# Reading a minibinder's interface with a UEV domain protein

The starting design is a 68-residue minibinder that rests its sheet and helix against a UEV domain-containing protein from Didymodactylos carnosus. Every structure and outcome here is a prediction, and no binding measurements are involved.

Target sequence: MAKQSQNEIDTMITKVKPKNRDLIRRDIMQALQRPASNLLLKINPYYFNDGSFKDLLCLAGTVAVNYKGNRYNIPIEIWLTDDHPNNPPMCYVKPTPDMYIAASANVESDGHIVIPYLKSWRHPSSDLANLIAQMSDVFGIQPPVYSNPSGANVARTPYPTQGRHI

Starting design: MILENVEIRYLEAFEKPDGWRYATYELRFGRKVSTVTVPLGRKGDYPHDFQERVHEELKRAARRFLRQ

A model of the two together, with the target as the first chain:
């Protein structure tokens, strides 16, 4: 389901002026057409750890995972660098207030995603569509977030519960 | 960048003895100029909502700046 027109996407790319416009456009378009995710392209200031900032292209929304027979939509952001696709994107799990990050080998306590596909990122074999597929596979085995226990019966929570079913 | 009609420029970052990190920004609207210091978090702490927190702090600072 495409919510953004090609013209809207091209306008955003033109505003940001990344170094590899044709490559990044193709990569973005392929990622947005992936049926297992619900992502939108946006421009936002990216704040580095020292508080300095730069406007970057960002894919934001959810990636679908299947965990123990249930489908969950994991909130993520994928930030594209100025010379994408030559460098890996900066990827984050973005928990809502009703969930928490479960740090692991694949996700740091700050939400930074560090899966092997990102560690071995290499253009042209690596791309955003395959990255999203890898996130679904990895997080389907070990989810990066769990819902906070709210006392509700959670047979169909939007997020998995860590060892707290029924 | 321009945020809430205010031009914002990054100046510097520093760490205070309390273990917190800060960044200082210049705010400009016409001839009105001021600075704001925004907390970034403890050294080594990078909360998952860092982007949203810093962005919202700057928006609030810009609004206050216009009101005086």
């Amino acid at each position: 389901m495409a919510k953004q027109s090609q013209n809207e996407i091209d306008t955003m790319i033109t505003k940001v002026k990344p170094k590899n416009r044709d490559l990044i456009r193709r990569d973005i378009m392929q990622a947005l057409q992936r049926p297992a995710s619900n992502l939108l392209l946006k421009i936002n200031p990216y704040y580095f750890n020292d508080g300095s900032f730069k406007d970057l292209l960002c894919l934001a929304g959810t990636v679908a995972v299947n965990y123990k027979g249930n489908r969950y939509n994991i909130p993520i952001e994928i930030w594209l660098t100025d010379d994408h696709p030559n460098n890996p994107p900066m990827c984050y799990v973005k928990p809502t207030p009703d969930m928490y990050i479960a740090a692991s080998a694949n996700v740091e306590s700050d939400g930074h995603i560090v899966i092997p596909y990102l560690k071995s990122w290499r253009h042209p074999s690596s791309d955003l569509a395959n990255l999203i597929a890898q996130m679904s596979d990895v997080f389907g085995i070990q989810p990066p977030v769990y819902s906070n226990p709210s006392g509700a019966n959670v047979a169909r929570t939007p997020y998995p519960t860590q060892g707290r079913h029924i | 960048m321009i945020l809430e009609n205010v031009e914002i420029r990054y100046l510097e970052a520093f760490e205070k003895p309390d273990g917190w990190r800060y960044a200082t920004y210049e705010l400009r609207f016409g001839r009105k100029v001021s600075t704001v210091t925004v907390p970034l978090g403890r050294k080594g702490d990078y909360p998952h909502d860092f982007q949203e927190r810093v962005h919202e702090e700057l928006k609030r600072a810009a609004r206050r700046f216009l009101r005086q």

The binder's strands lie along the target's Asn49 to Phe53 stretch. Its helix covers target Tyr47 and reaches toward Lys94, Pro95 and Asp110. Each trial makes one or more replacements in the parent sequence, the best design so far, and is compared with it.

## 1. Ala23His

What does histidine do in the binder's third strand? Ala23His is far inferior by the score. Alanine only grazes target Asp50 and Gly51, and with histidine the complex cannot be placed reliably. The ring probably needs more room than this spot offers.

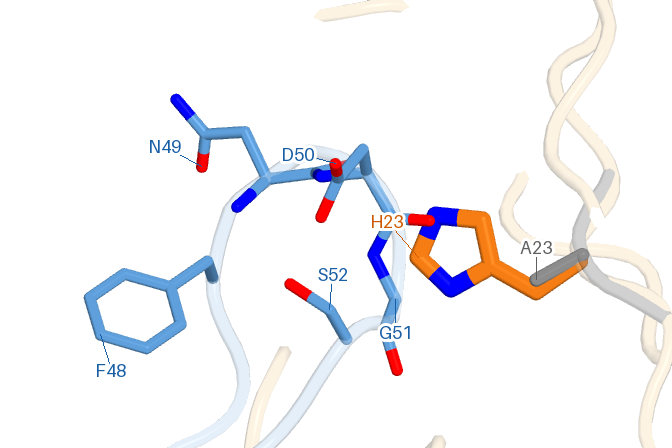
Ala23His overlaid on the parent's pose near target Asp50 and Gly51, with the old side chain gray, the new one orange and target residues blue. Dashes in these pictures mark polar contacts in a single prediction; only those that persist from model to model count as bonds in the text.

## 2. His55Val

How does valine fare midway along the helix? By the score, His55Val is far inferior. Histidine lies against target Pro45 and Tyr47 and hydrogen-bonds to the tyrosine. Valine keeps only the Tyr47 packing, and the binder moves, suggesting that a short, nonpolar side chain holds this spot poorly.

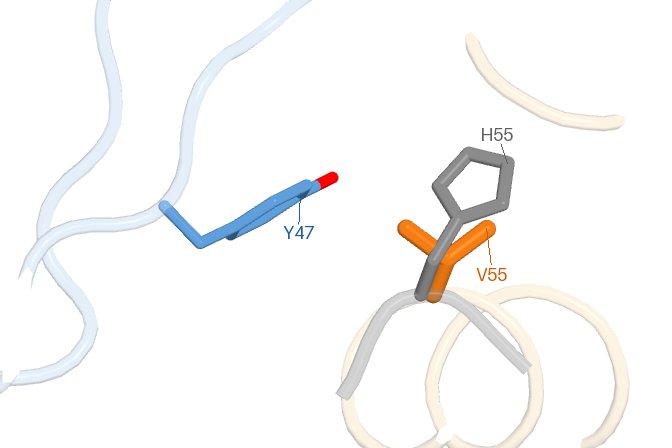
His55Val beside target Tyr47.

## 3. Tyr46Arg and His55Arg

What about arginines in both the helix and the loop before it? Tyr46Arg with His55Arg proves far inferior by the score. Binder position 46 trades packing on target Asn49 for salt bridges to Glu108 and Asp110. Arg55 bonds to the backbone of target Pro45 but gives up Tyr47, and the binder shifts. Losing Tyr47 may outweigh the new charge pairs, though neither replacement is tested alone.

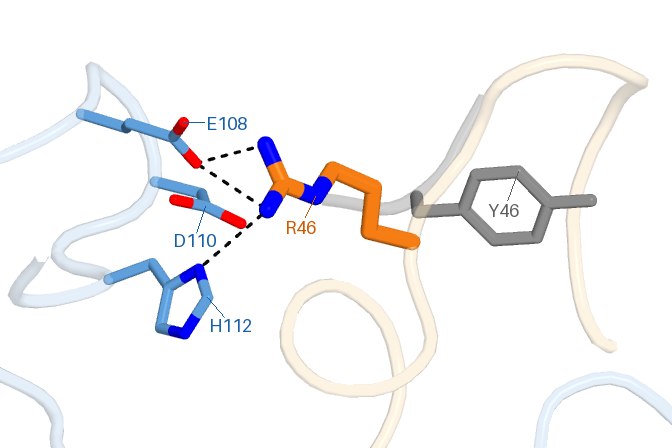
Tyr46Arg with target Glu108, Asp110 and His112.

## 4. Arg21Val

What happens when a third-strand arginine becomes valine? Arg21Val leaves the score about level. The hydrogen bond to the backbone of target Asn49 disappears, but binder Tyr46 picks up a bond to that backbone, perhaps compensating. The parent sequence stays.

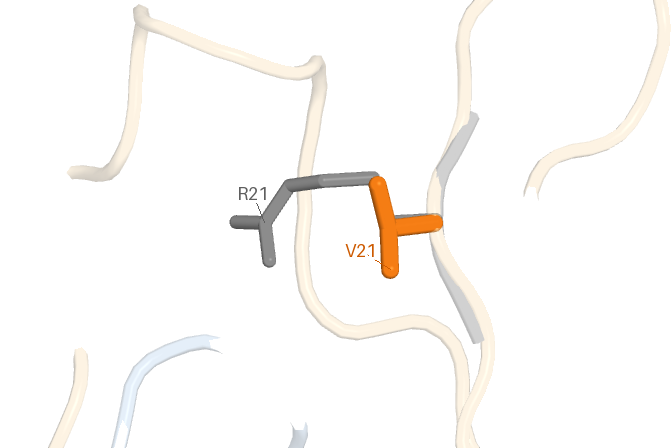
Arg21Val, with no target residue close enough to draw.

## 5. Tyr10His

How does histidine compare with tyrosine in the second strand? Tyr10His is superior by the score and becomes the parent sequence. Tyrosine packs along target Asp50, Gly51 and Ser52 and bonds to the Asp50 backbone. Histidine loses the Asp50 packing but bonds to the backbones of both Asp50 and Ser52. Its compact ring, with two nitrogens, seems well matched to this exposed main chain.

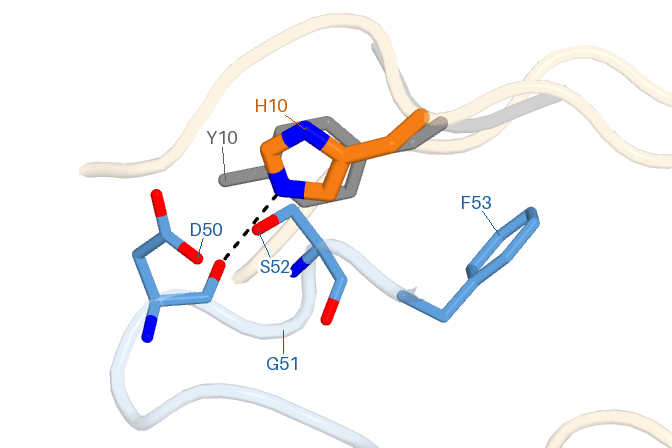
Tyr10His against target Asp50, Gly51 and Ser52.

## 6. Ile8Phe and His48Arg

What follows from larger side chains in the second strand and early helix? Together, Ile8Phe and His48Arg are inferior by the score. Position 8 meets target Phe53 either way. His48 packs on target Pro95, Ile101 and Asp110 and bonds through its backbone to Lys94, whereas arginine retains only Asp110. Binder Arg21 also loses its bond to Asn49. These losses are plausible causes, but the replacements cannot be judged separately.

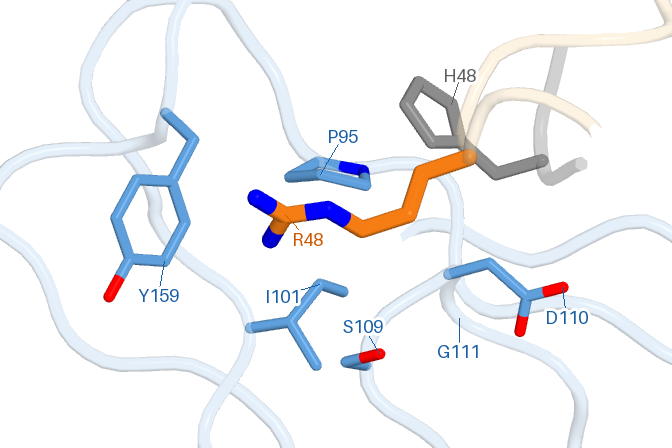
His48Arg near target Pro95, Ile101 and Asp110.

## 7. Phe50Gln

Suppose a helix phenylalanine becomes polar: what then? The score rates Phe50Gln inferior. The ring rests on target Tyr47 and Asn49, while glutamine finds no lasting partner. The binder repositions, bringing its Trp20 onto target Tyr159 and Pro160 but pulling His48 off Lys94, Pro95 and Ile101. The new contacts apparently fail to repay the old.

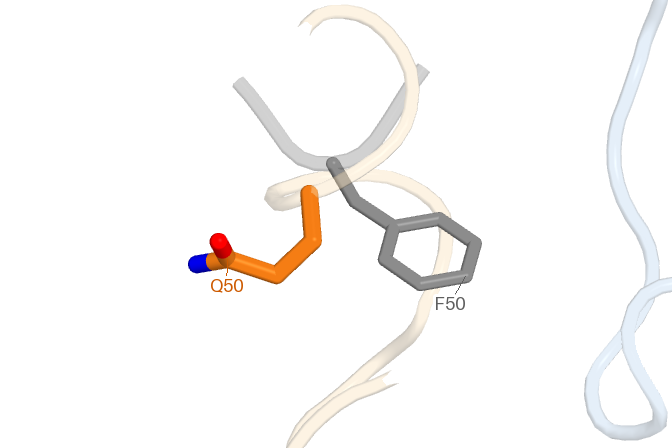
Phe50Gln, with no target residue in drawing range.

## 8. Glu57Ser

Does a shorter, uncharged residue later in the helix matter? Glu57Ser is essentially even by the score and is not kept. Neither side chain engages the target consistently in this pose, which probably explains the indifference.

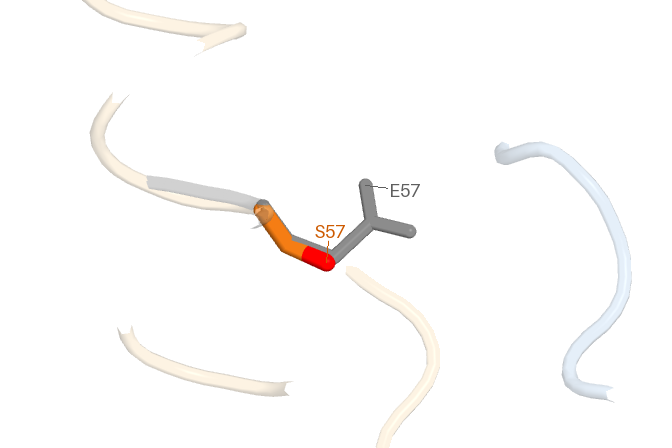
Glu57Ser, with no target residue near enough to show.

## 9. Arg9Phe

What does an aromatic ring do at this second-strand position? The score hardly changes with Arg9Phe, so arginine stays. Both residues merely brush target Phe53, and a ring presumably needs closer packing to contribute.

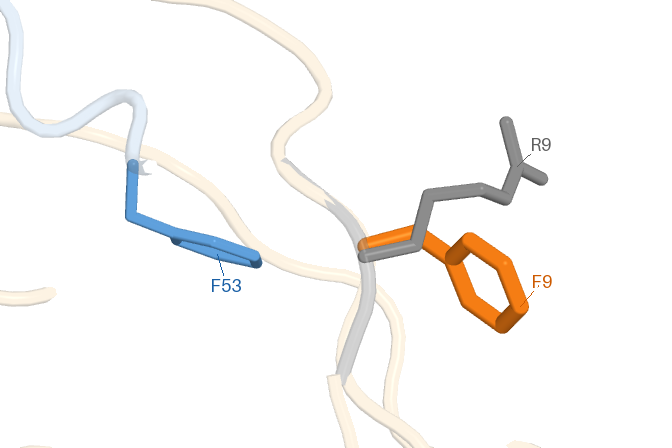
Arg9Phe near target Phe53.

## 10. Met1Val and His10Gln

How do paired changes in the first and second strands turn out? Met1Val with His10Gln is far inferior by the score. Methionine spans target Pro45, Tyr47 and Phe53, but the shorter valine reaches only Phe53. Glutamine keeps the Asp50 backbone bond and Ser52 packing while losing the Ser52 bond and Gly51 packing. Either replacement, or both, could be responsible.

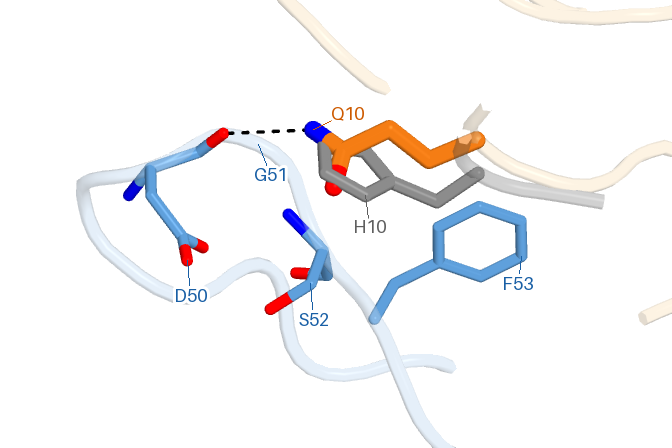
His10Gln along target Asp50, Gly51 and Ser52.

## 11. Leu40Glu

What does a negative charge do in the fourth strand? Leu40Glu comes out far inferior by the score. Leucine sits against target Asp50 and Gly51, and glutamate yields no trustworthy placement of the binder. A carboxylate here probably faces both repulsion from Asp50 and the cost of shedding water.

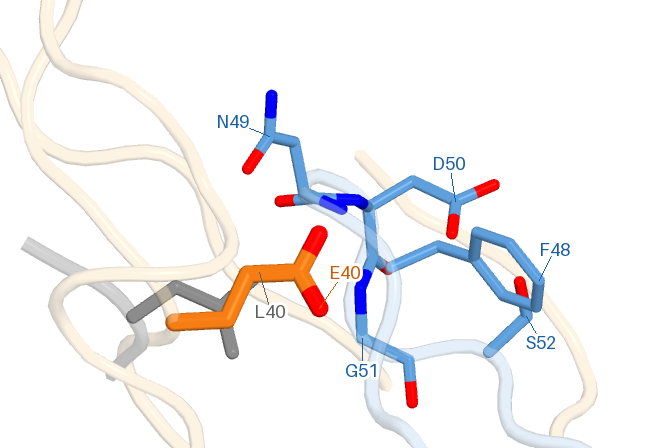
Leu40Glu overlaid on the parent's pose near target Asp50 and Gly51.

## 12. His10Phe

How does a nonpolar ring serve in the second strand? By the score, His10Phe is inferior. Phenylalanine still covers target Gly51 and Ser52 but makes neither of histidine's backbone bonds. Taken with the tyrosine and glutamine variants, this suggests that the position benefits from bonding to both Asp50 and Ser52.

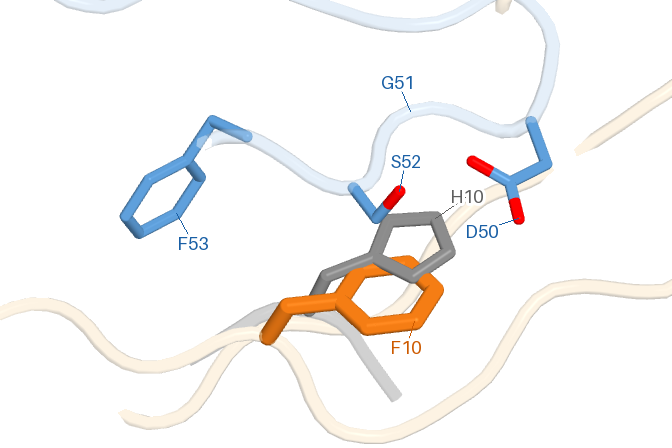
His10Phe beside target Asp50, Gly51 and Ser52.

## 13. Ile8Val

What if a second-strand isoleucine is trimmed by one carbon? Ile8Val is about equal by the score and is not adopted. Both branched side chains meet target Phe53, so the extra carbon appears dispensable.

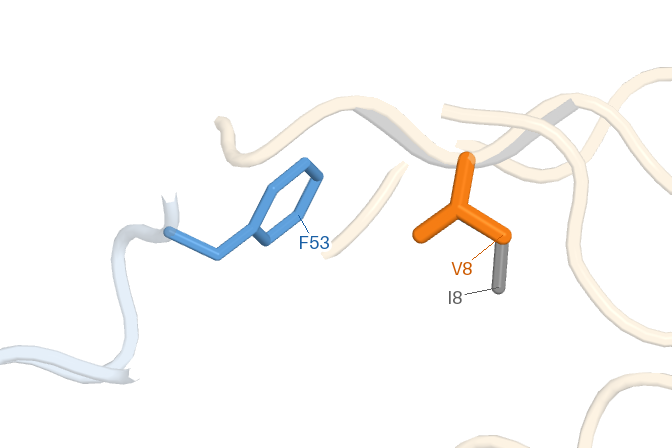
Ile8Val against target Phe53.

## 14. Pro47Arg and Phe50Gln

What happens when Phe50Gln is joined by Pro47Arg at the start of the helix? The pair is superior by the score, and both enter the parent sequence.

Proline scarcely reaches target Asp110. Arginine hydrogen-bonds to target Tyr46, Asn49 and the Tyr47 backbone, packs on Tyr92 and Asp110, and forms a backbone-to-backbone bond with Asp110. Gln50 again has no stable partner. As the binder shifts, its Tyr46 takes over target Pro95 and Ile101 from His48.

Because Phe50Gln alone is inferior against the same parent, Pro47Arg makes the difference, plausibly through its reach and the backbone NH that proline lacks. Whether it needs Gln50 is untested.

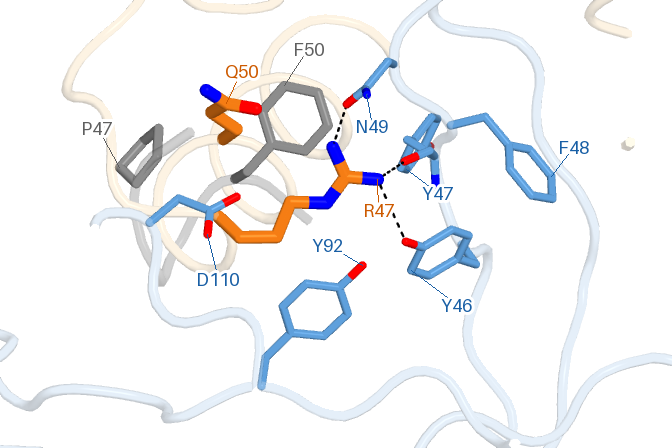
Pro47Arg and Phe50Gln with target Tyr46, Tyr47, Asn49, Tyr92 and Asp110.

## 15. Lys16Glu

Does reversing a charge in the second strand register? Lys16Glu makes little difference to the score, and lysine remains. Neither residue holds a target contact, so the charge probably faces mostly solvent.

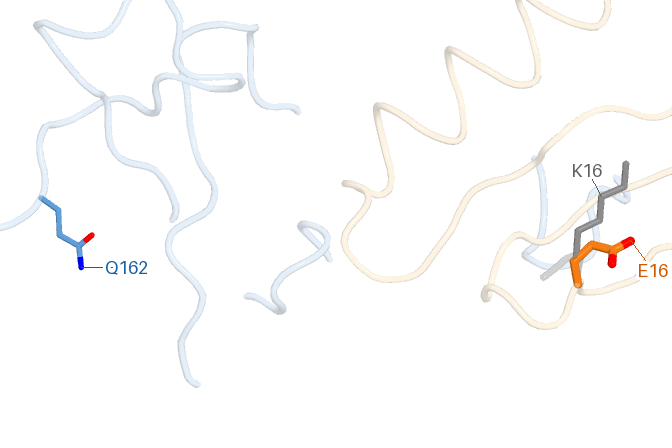
Lys16Glu near target Gln162.

## 16. Gln51Thr

How does threonine compare with glutamine in the helix? The score places Gln51Thr far below the parent sequence, as a much inferior design. Glutamine lies on target Tyr46 and Tyr47 and bonds to the Tyr47 backbone. Threonine, probably too short for that bond, keeps only the Tyr47 packing. Binder Tyr46 also lets go of Pro95 and Ile101, and a salt bridge gained between binder Glu52 and target Lys94 does not rescue the design.

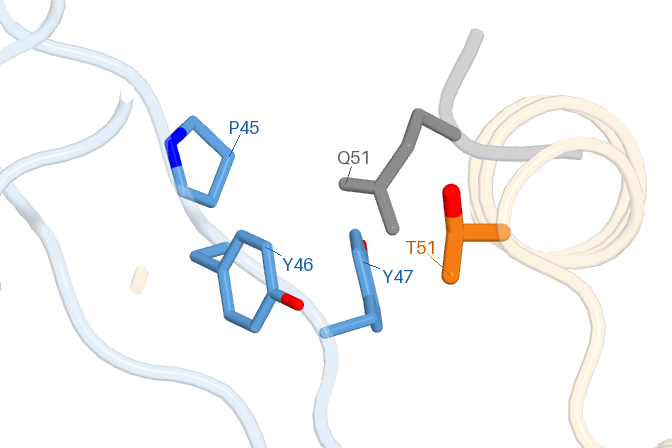
Gln51Thr beside target Pro45, Tyr46 and Tyr47.

## 17. Arg47Phe

What does phenylalanine do at the start of the helix? Arg47Phe is superior by the score and is carried forward. Arginine's side-chain hydrogen bonds vanish, but the ring packs on target Tyr46 and Tyr92, and the backbone bond with Asp110 survives. Elsewhere, binder Arg53 bonds to the backbone of target Pro158, and binder Glu57, formerly idle, bonds to Tyr159. Aromatic packing and these new bonds together appear to outweigh the losses.

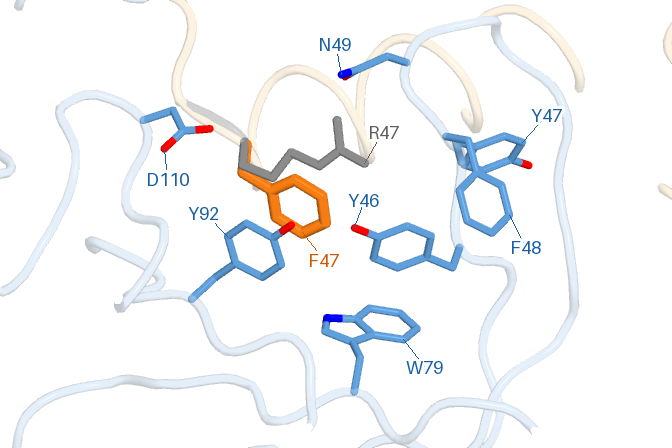
Arg47Phe among target Tyr46, Trp79, Tyr92 and Asp110.

## 18. Met1Phe and Asp45Tyr

What comes of aromatic residues in the first strand and the loop before the helix? Met1Phe with Asp45Tyr is far inferior by the score. Position 1 keeps target Phe53 but swaps Tyr47 for Pro45. Asp45 lightly touches target Asp110 and Thr157, while tyrosine settles on nothing. The binder's hydrogen bonds to Ile101, Pro158 and Tyr159 also disappear, and the cost cannot be assigned to one replacement.

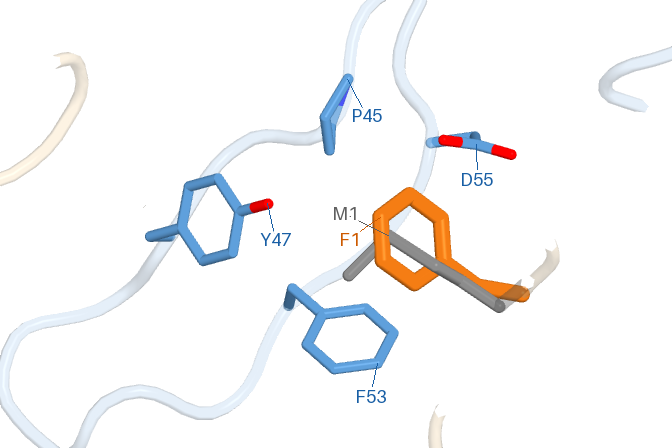
Met1Phe near target Pro45, Tyr47 and Phe53.

## 19. Ala13Val

What does a little more bulk do in the second strand? With Ala13Val the score is practically unchanged, so alanine stays. Both residues rest on target Asp50, and the added methyl groups find no new partner.

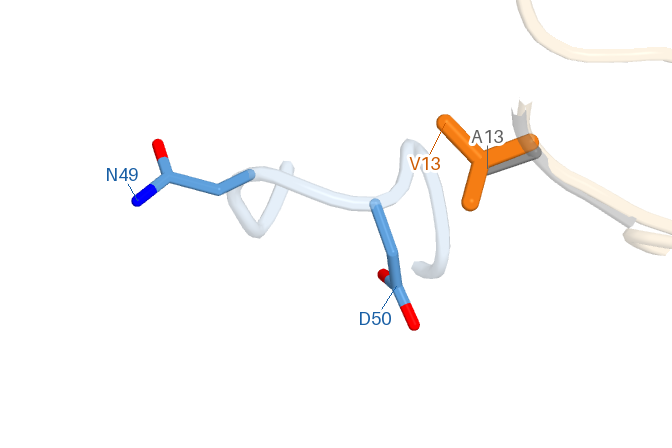
Ala13Val beside target Asn49 and Asp50.

## What this target wants from a binder

The best design comes from trial 17 and carries Tyr10His, Pro47Phe and Phe50Gln. It is far superior to the start by the score, and its interface is predicted with confidence.

Final design: MILENVEIRHLEAFEKPDGWRYATYELRFGRKVSTVTVPLGRKGDYFHDQQERVHEELKRAARRFLRQ

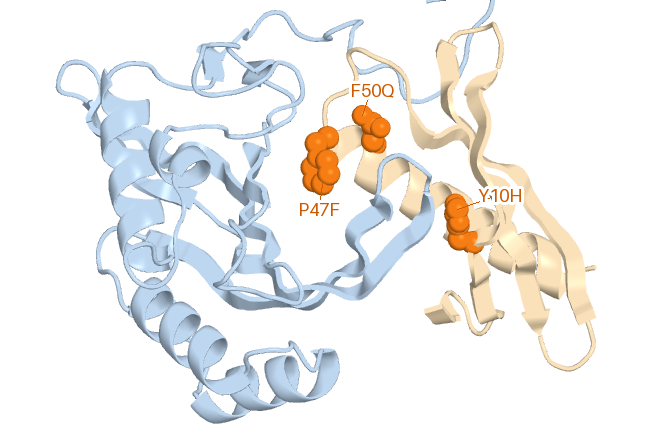
The final complex, with the target pale blue, the binder pale orange and side chains that differ from the start as orange spheres.

Along target Asp50 to Ser52, the predictions favor a close fit from the binder's sheet: histidine at 10 for backbone hydrogen bonds, a small residue at 23 and nonpolar leucine at 40. Target Phe53 accepts either isoleucine or valine at binder position 8.

Around target Tyr47, they favor side chains that both pack and hydrogen-bond, namely binder Gln51 and His55, with Met1, Val54 and Leu58 supplying nonpolar cover. At binder position 47, they favor an aromatic ring against target Tyr46 and Tyr92, with a backbone free to bond to Asp110.

The final model also sets binder Tyr46 against target Pro95 and Ile101, while binder Trp20, Asp49, Arg53 and Glu57 engage the Arg156 to Pro160 loop. Their individual contributions in this pose remain untested.

The predictions argue against bulk at binder position 23, negative charge at 40, a wholly nonpolar ring at 10 and short branched residues at 51 or 55. They also caution against judging by new salt bridges alone, or by a single background: Gln50 is a setback by itself, yet it remains in the best design.